Scientist: The target is a DUF4019 domain-containing protein from Vogesella: MPDTFFDRANDHWQQYTLPWLAQLDAGHHAGCWHTAAASLQQAITLADWQAALQALPPRQLRQLLACQHYRQPPAAAPCWVYQCISGNDEHAHRQETLTLQQQADGSWQVAGYFVHSADEQQG

The starting binder is this nanobody, numbered sequentially: QVQLVESGGGLVQAGGSLRLSCAVSGRTFDIQFYGWFRQAPGKEREFVAGIMRLGDYTYVADSAKGRFTISRDNAKNSVYLQMDSLKPEDTALYYCAASRIALSSVSPKTKYYDYWGQGTQVTVSS

Predicted structure:
Amino acid sequence: MPDTFFDRANDHWQQYTLPWLAQLDAGHHAGCWHTAAASLQQAITLADWQAALQALPPRQLRQLLACQHYRQPPAAAPCWVYQCISGNDEHAHRQETLTLQQQADGSWQVAGYFVHSADEQQG
Amino acid sequence: QVQLVESGGGLVQAGGSLRLSCAVSGRTFDIQFYGWFRQAPGKEREFVAGIMRLGDYTYVADSAKGRFTISRDNAKNSVYLQMDSLKPEDTALYYCAASRIALSSVSPKTKYYDYWGQGTQVTVSS
């Protein structure tokens, strides 16, 4: 019985996703852009990226809720899509969704990031 | 490189339902997010709903919450908009669009969508 899927997902989350989120939480938004996937960098300028992140709600401690793993098809390269929740007992919780995409050299880079609004918690 | 073709529009009575389809073809692997937009006569194009190409996150504009549901089938390269409890103010030309970025405050904005369909008309009579 393969019970290793969840262990691999948690290891990948901790190894590749949390460090990027730590940059985000520290306000290093330009660093987040520079280490994101090339497709993300091509889709949005650094200036627009920084403005978009400043408009997002405050970020907080994160708990991994779910993950999906994609291969080709439909992904062009291996992808992990993570859902997590941030917030605490005194502040509204926010769901976040992150896409990690493997590069040709085997490294993983962020290709997508959503912070769900409070009224999107159902979806 | 990416082509989008909407279908399923038409005339419907208020309170009725329609299901819009968007057939996607071409090189989709750089696409991160699909959106439905609409443009009513005399108004600017506005975001209705969107969905990640990979993953379960969806976003529905306030005007459509509880009434519209977006979904996708990547095996069929298709995106759908189920519209229930239709109102006369939902009358518009509905566009499917695709973007290479998935980011909350960015994805509702038309400027970040690289590919657009030609639209399908929805008319809701009172």

All structures and binding changes here are computed predictions, not observations.

Were the binder to carry R100L and S104L, how would it fare against the starting design?

Colleague: Likely far worse, so the start remains our baseline. Binder R100 only grazes the target, but S104 rests on target F114 and hydrogen-bonds to the backbone of V115. Leucine is bulkier and has no hydroxyl, which may spoil that fit. No reliable pose emerges, though, and the two mutations can't be separated.

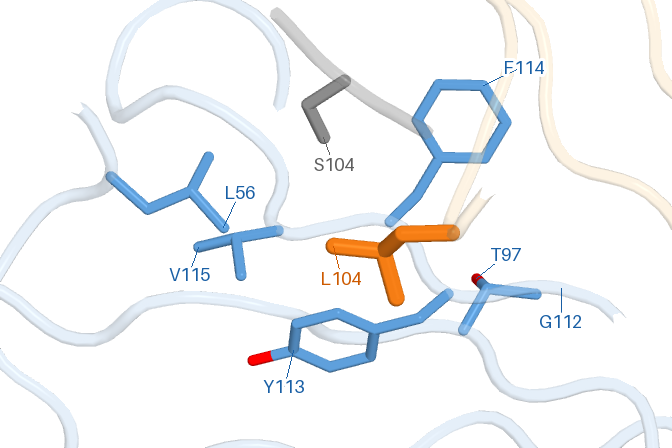
S104L on the baseline's pose near target F114 and V115, with the old side chain gray, the new one orange and target residues blue. In every panel, a dashed line is a polar contact in that particular model; the description keeps to bonds found in a majority of the models.

Scientist: Weaker or stronger with A102Q and V106Y?

Colleague: Much weaker, by prediction, with no dependable placement. Binder A102 forms a backbone-to-backbone hydrogen bond with target Y113 and sits against F114, while binder V106 skims target I44 and A52. Both replacements are larger, so crowding could keep the backbones from pairing.

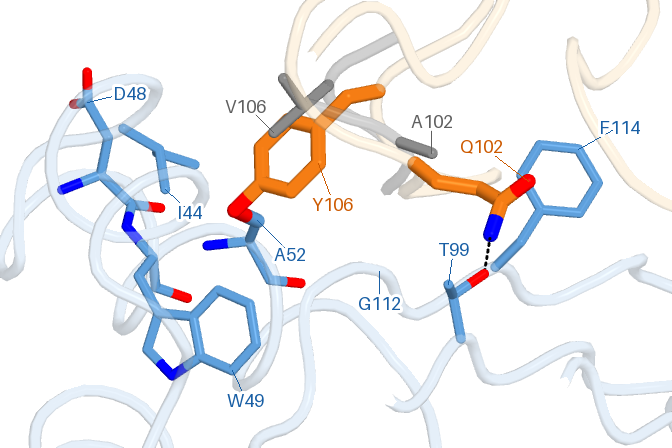
A102Q and V106Y with target I44, A52 and F114.

Scientist: Do Y57F and S104G reduce affinity for the target?

Colleague: Yes, predicted affinity drops sharply, and the pose is uncertain. Binder Y57 lies against target F114 and H116 and hydrogen-bonds to E120, while binder S104 bonds to the backbone of target V115. Each mutation removes a hydroxyl, and glycine may also make CDR3 floppier.

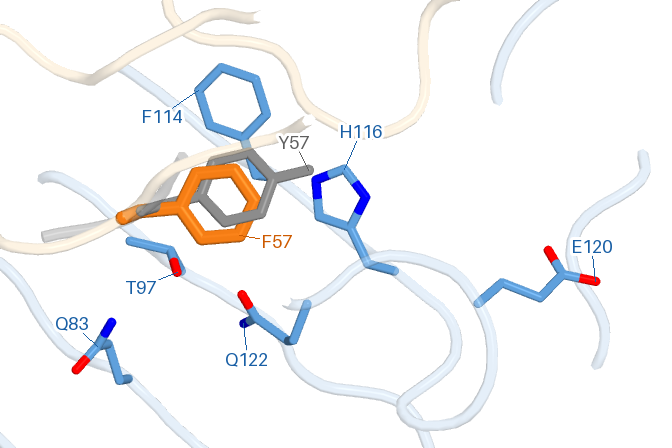
Y57F with target F114, H116 and E120.

Scientist: Tighter or looser binding after Q32H and Y59N?

Colleague: Far looser is the expectation. Binder Q32 hardly reaches the target, whereas Y59 leans on target E120. Asparagine might be too small to replace that ring, but without a credible pose, these modest contacts don't explain so large a loss.

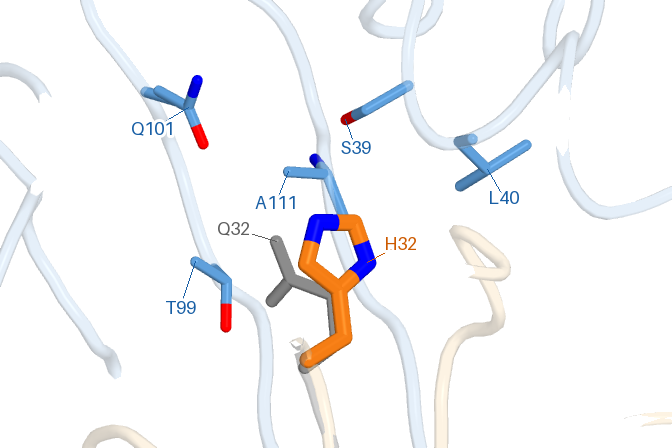
Q32H on the baseline's pose near target T99, Q101 and A111.

Scientist: How would a candidate with F33Y and Y112E compare with the baseline?

Colleague: Likely far worse, with no settled pose. Binder F33 meets target F114, and binder Y112 covers target I44 and hydrogen-bonds to D48. Glutamate gives up the ring and would put a negative charge beside that aspartate. Repulsion is plausible, though F33Y may contribute.

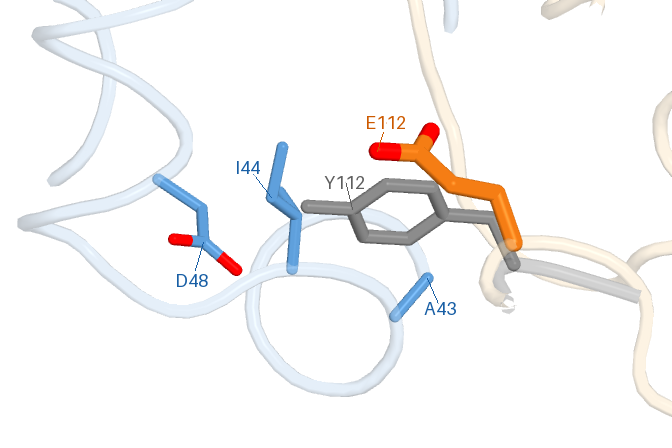
Y112E on the baseline's pose near target I44 and D48.

Scientist: Is the binder weaker or stronger with G55P and T110P?

Colleague: Stronger, as modelled, and both enter the baseline. Binder G55 makes a backbone hydrogen bond to target Y70, which proline trades for packing against target Q68 and V81. Binder Y57 also shifts, gaining target Q83 and Q122 while losing F114 and its bond to E120.

Binder position 110 has no lasting contact before or after. The new packing may help, as may proline's stiffening of either loop, but neither mutation can take sole credit.

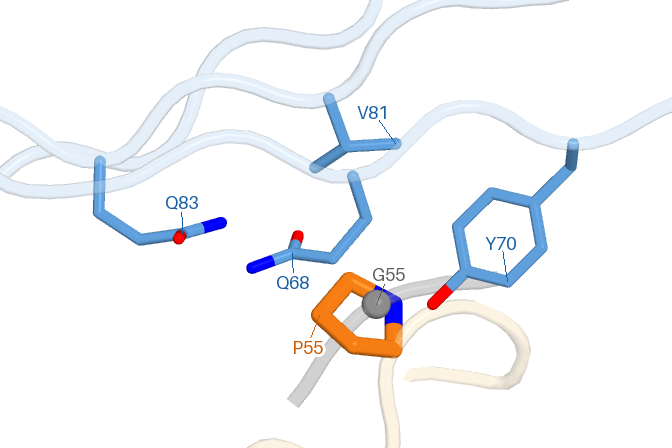
G55P with target Q68, Y70 and V81.

Scientist: Does Y112N reduce affinity?

Colleague: Yes, greatly, in the prediction, and no trustworthy pose remains. This single mutation isolates binder Y112. Asparagine can form hydrogen bonds, but is probably too short to cover target I44 and reach D48 as tyrosine does.

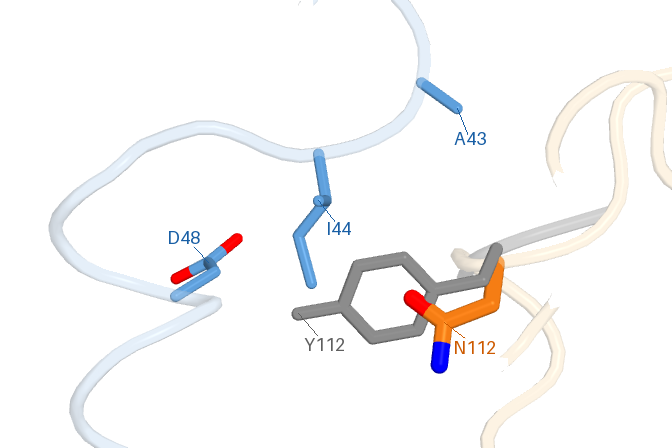
Y112N on the baseline's pose near target A43, I44 and D48.

Scientist: Tighter or looser with M52L and T58S?

Colleague: Tighter, by prediction, so both are carried forward. Binder M52 touches target T97, whereas leucine meets target F114, a natural partner for a branched hydrocarbon. Binder position 58 goes from faint contacts to none that persist.

Nearby, binder P55 picks up target T97. Binder Y57 leaves target Q83 and Q122, returns to F114 and hydrogen-bonds to the backbone of S117. Better packing around target F114 may explain the pair's gain.

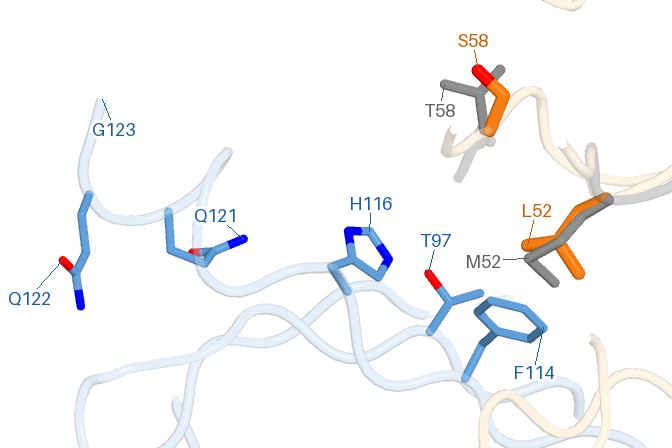
M52L and T58S with target T97, F114 and H116.

Scientist: Were the binder to carry L103F and S107G, how would it fare?

Colleague: Likely far worse than the baseline. Binder L103 nestles against target W49 and Y113, and phenylalanine keeps both while adding I44, A52 and L53. However, glycine loses binder S107's contact with target F114. Binder R100 also lets go of target A43, and binder S105 loses its bond to the backbone of target A52. The larger ring may displace the loop, or glycine may loosen it. Touching more residues doesn't guarantee a better fit.

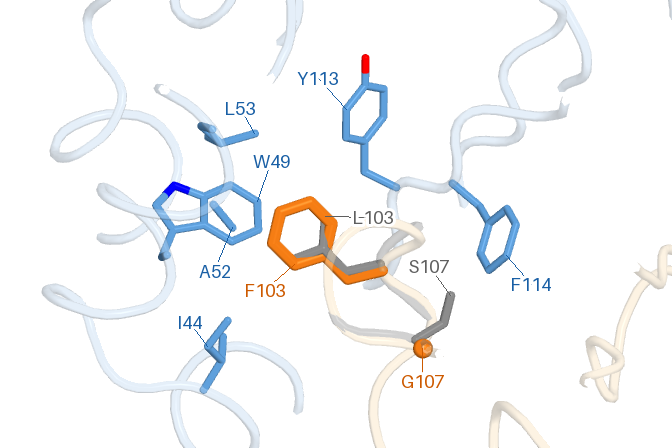
L103F and S107G with target W49, Y113 and F114.

Scientist: Weaker or stronger with I101L alone?

Colleague: Predicted stronger, and it joins the baseline. Binder I101 contacts target I44, while leucine reaches both A43 and I44. Moving the side chain's branch point seems to suit this hydrophobic patch without adding bulk. The gain comes even though binder S105 loses its hydrogen bond to the backbone of target A52.

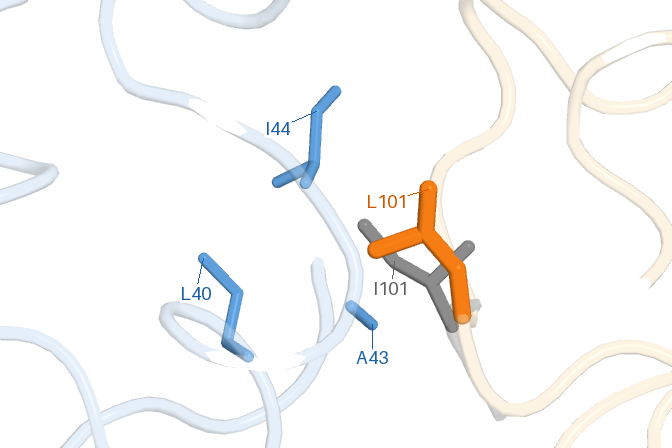
I101L with target L40, A43 and I44.

Scientist: Do L101K and V106G lower affinity?

Colleague: Yes, computed affinity falls steeply, and the binder can't be placed reliably. Lysine would bring a charge to where binder L101 covers the nonpolar target residues A43 and I44. Binder V106 only brushes target A52, but glycine there could unsettle the loop.

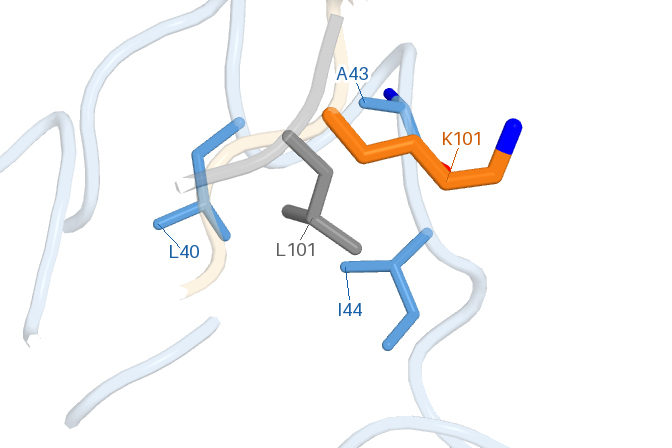
L101K on the baseline's pose near target L40, A43 and I44.

Scientist: Tighter or looser after Y57H and L101F?

Colleague: Much looser, as modelled. Binder Y57 contacts target F114 and H116 and bonds to the backbone of S117, and histidine exchanges all that for Q83. Binder F101 keeps target A43 and I44 and adds L40. Elsewhere, binder K65 loses its salt bridge to target D119, and binder S107 leaves target F114. The losses around that target strand may outweigh the added packing, but phenylalanine's own effect is unknown.

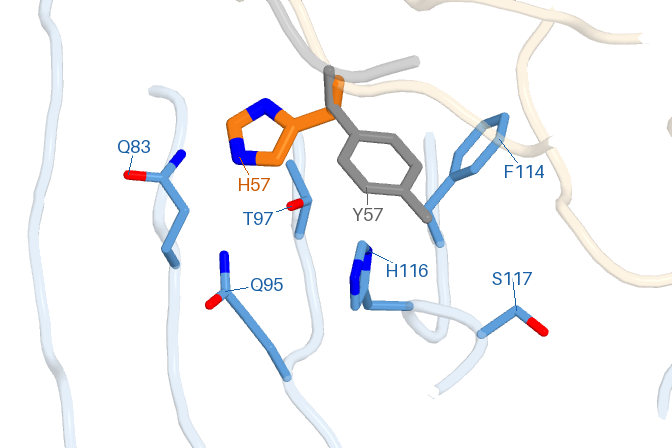
Y57H with target Q83, F114, H116 and S117.

Scientist: How would a candidate with R53W and P55G do?

Colleague: Likely worse than the baseline. Binder R53 hydrogen-bonds to the backbone of target P74, which tryptophan merely grazes. Glycine restores the bond to target Y70 but surrenders proline's packing on V81 and T97. Binder L103 also loses target Y113. This fits a useful role for the proline, though either mutation could be responsible.

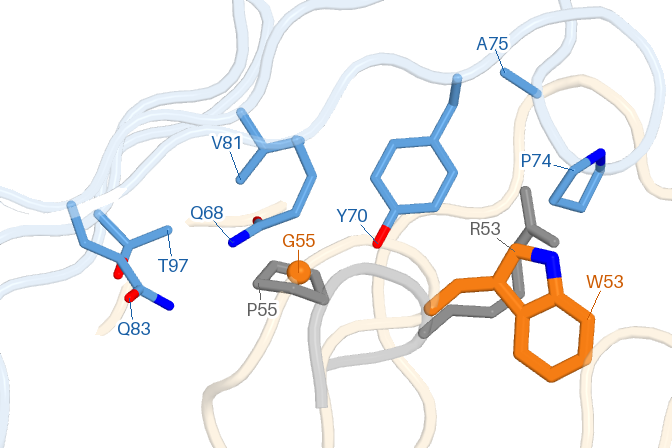
P55G and R53W with target Y70, P74, V81 and T97.

Scientist: Weaker or stronger with R53D and L103I?

Colleague: Weaker is the prediction. Aspartate, short and unable to donate arginine's hydrogen bond, loses target P74. Binder L103 spans target W49, L53 and Y113 in this baseline, while isoleucine keeps only W49, perhaps because it branches closer to the backbone. New contacts elsewhere, including a bond from binder Q32 to the backbone of target A111, apparently don't compensate.

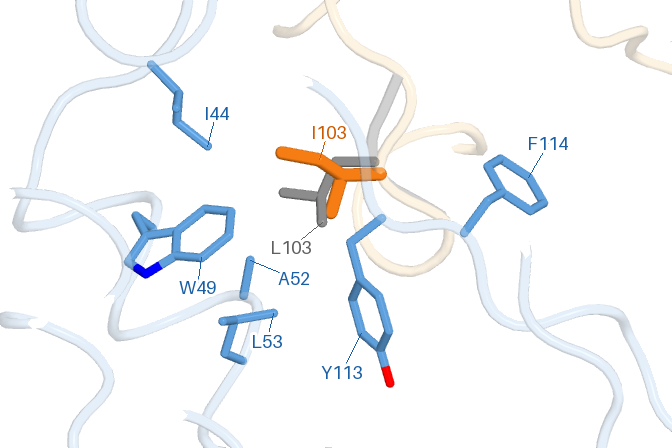
L103I with target W49, L53 and Y113.

Scientist: Do D30A and S104R reduce affinity?

Colleague: Yes, a large drop is expected, with no convincing pose. Binder D30 scarcely meets target A76. Binder S104, however, now pairs with the backbone of target Y113, lies against F114 and V115, and bonds to the V115 backbone. Arginine may not fit there. Leucine and glycine also appear in much poorer candidates, suggesting that serine's size and hydroxyl suit the site, although each comes with another mutation.

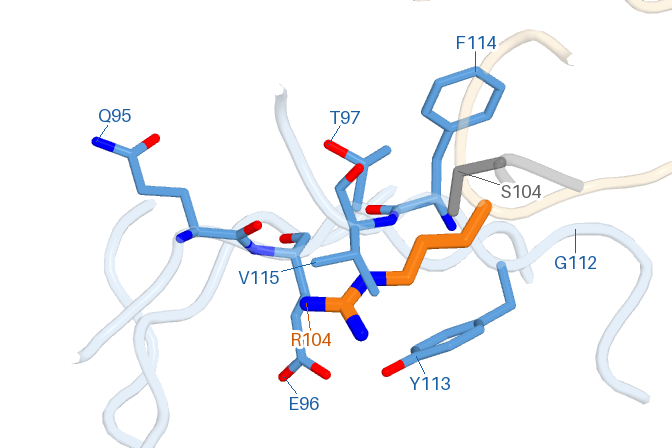
S104R on the baseline's pose near target Y113, F114 and V115.

Scientist: Tighter or looser after R53K and Y112R?

Colleague: Far looser, by prediction, and the pose is unresolved. Lysine keeps binder R53's charge but may miss its bond to target P74. Arginine at binder position 112 could in principle pair with target D48, yet acidic, neutral and basic replacements all accompany large losses. That suggests tyrosine's shape and packing matter more than charge.

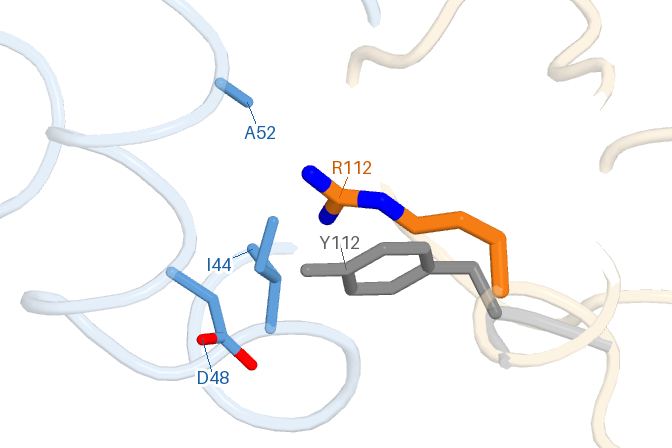
Y112R on the baseline's pose near target I44, D48 and A52.

Scientist: Were the binder to carry F33L and R100E, how would it compare?

Colleague: Likely far worse. Leucine loses binder F33's contact with target F114, and glutamate only skims target A43, where binder R100 rests. CDR2 also loses packing on target P74 and T97 and its bond to S117. The aromatic ring may help seat that neighboring loop, but the charge reversal could matter too.

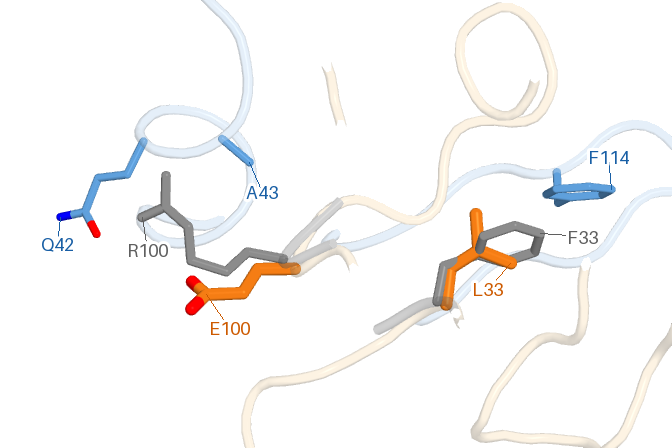
R100E and F33L with target Q42, A43 and F114.

Scientist: Weaker or stronger with L103Q?

Colleague: Much weaker, as computed, with no clear binding pose. Glutamine is close to leucine in size but would place a polar amide among target W49, L53 and Y113. Burying it probably costs hydrogen bonds to water without supplying good replacements.

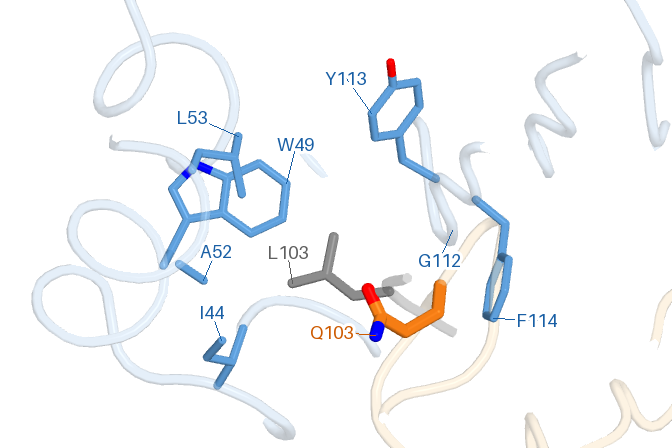
L103Q on the baseline's pose near target W49, L53 and Y113.

Scientist: Which design is best overall?

Colleague: The one carrying M52L, G55P, T58S, I101L and T110P. It has a confidently modelled interface and is predicted to bind far better than the start: QVQLVESGGGLVQAGGSLRLSCAVSGRTFDIQFYGWFRQAPGKEREFVAGILRLPDYSYVADSAKGRFTISRDNAKNSVYLQMDSLKPEDTALYYCAASRLALSSVSPKPKYYDYWGQGTQVTVSS

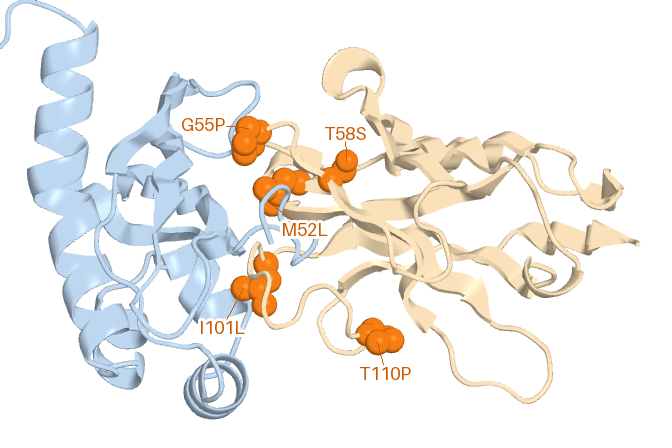
The whole final complex, with the target pale blue, the binder pale orange and side chains that differ from the start as orange spheres.

Scientist: So what does this target want from a binder?

Colleague: The predictions favor a CDR3 that lies along the target strand from Y113 to V115, with small binder residues A102 and S104 making backbone hydrogen bonds. Single mutations give the clearest preferences. Binder position 101 favors leucine over isoleucine against target A43 and I44. Binder 103 favors hydrophobic leucine against target W49, L53 and Y113, and binder 112 favors tyrosine against target I44 and D48.

The remaining advice rests on paired mutations and modelled contacts. It favors surrounding target F114 with binder F33, L52, Y57, Y59 and S107, and keeping binder P55 against target V81 and T97. Binder R53 supplies a hydrogen bond to the backbone of target P74, while binder K65 and K111 form salt bridges with target D119 and D48, respectively.

In the binder, the predictions argue against polar or charged side chains at 101 and 103, extra bulk at 102 and 104, new glycines in CDR3, and giving up the aromatic rings at 33 and 112.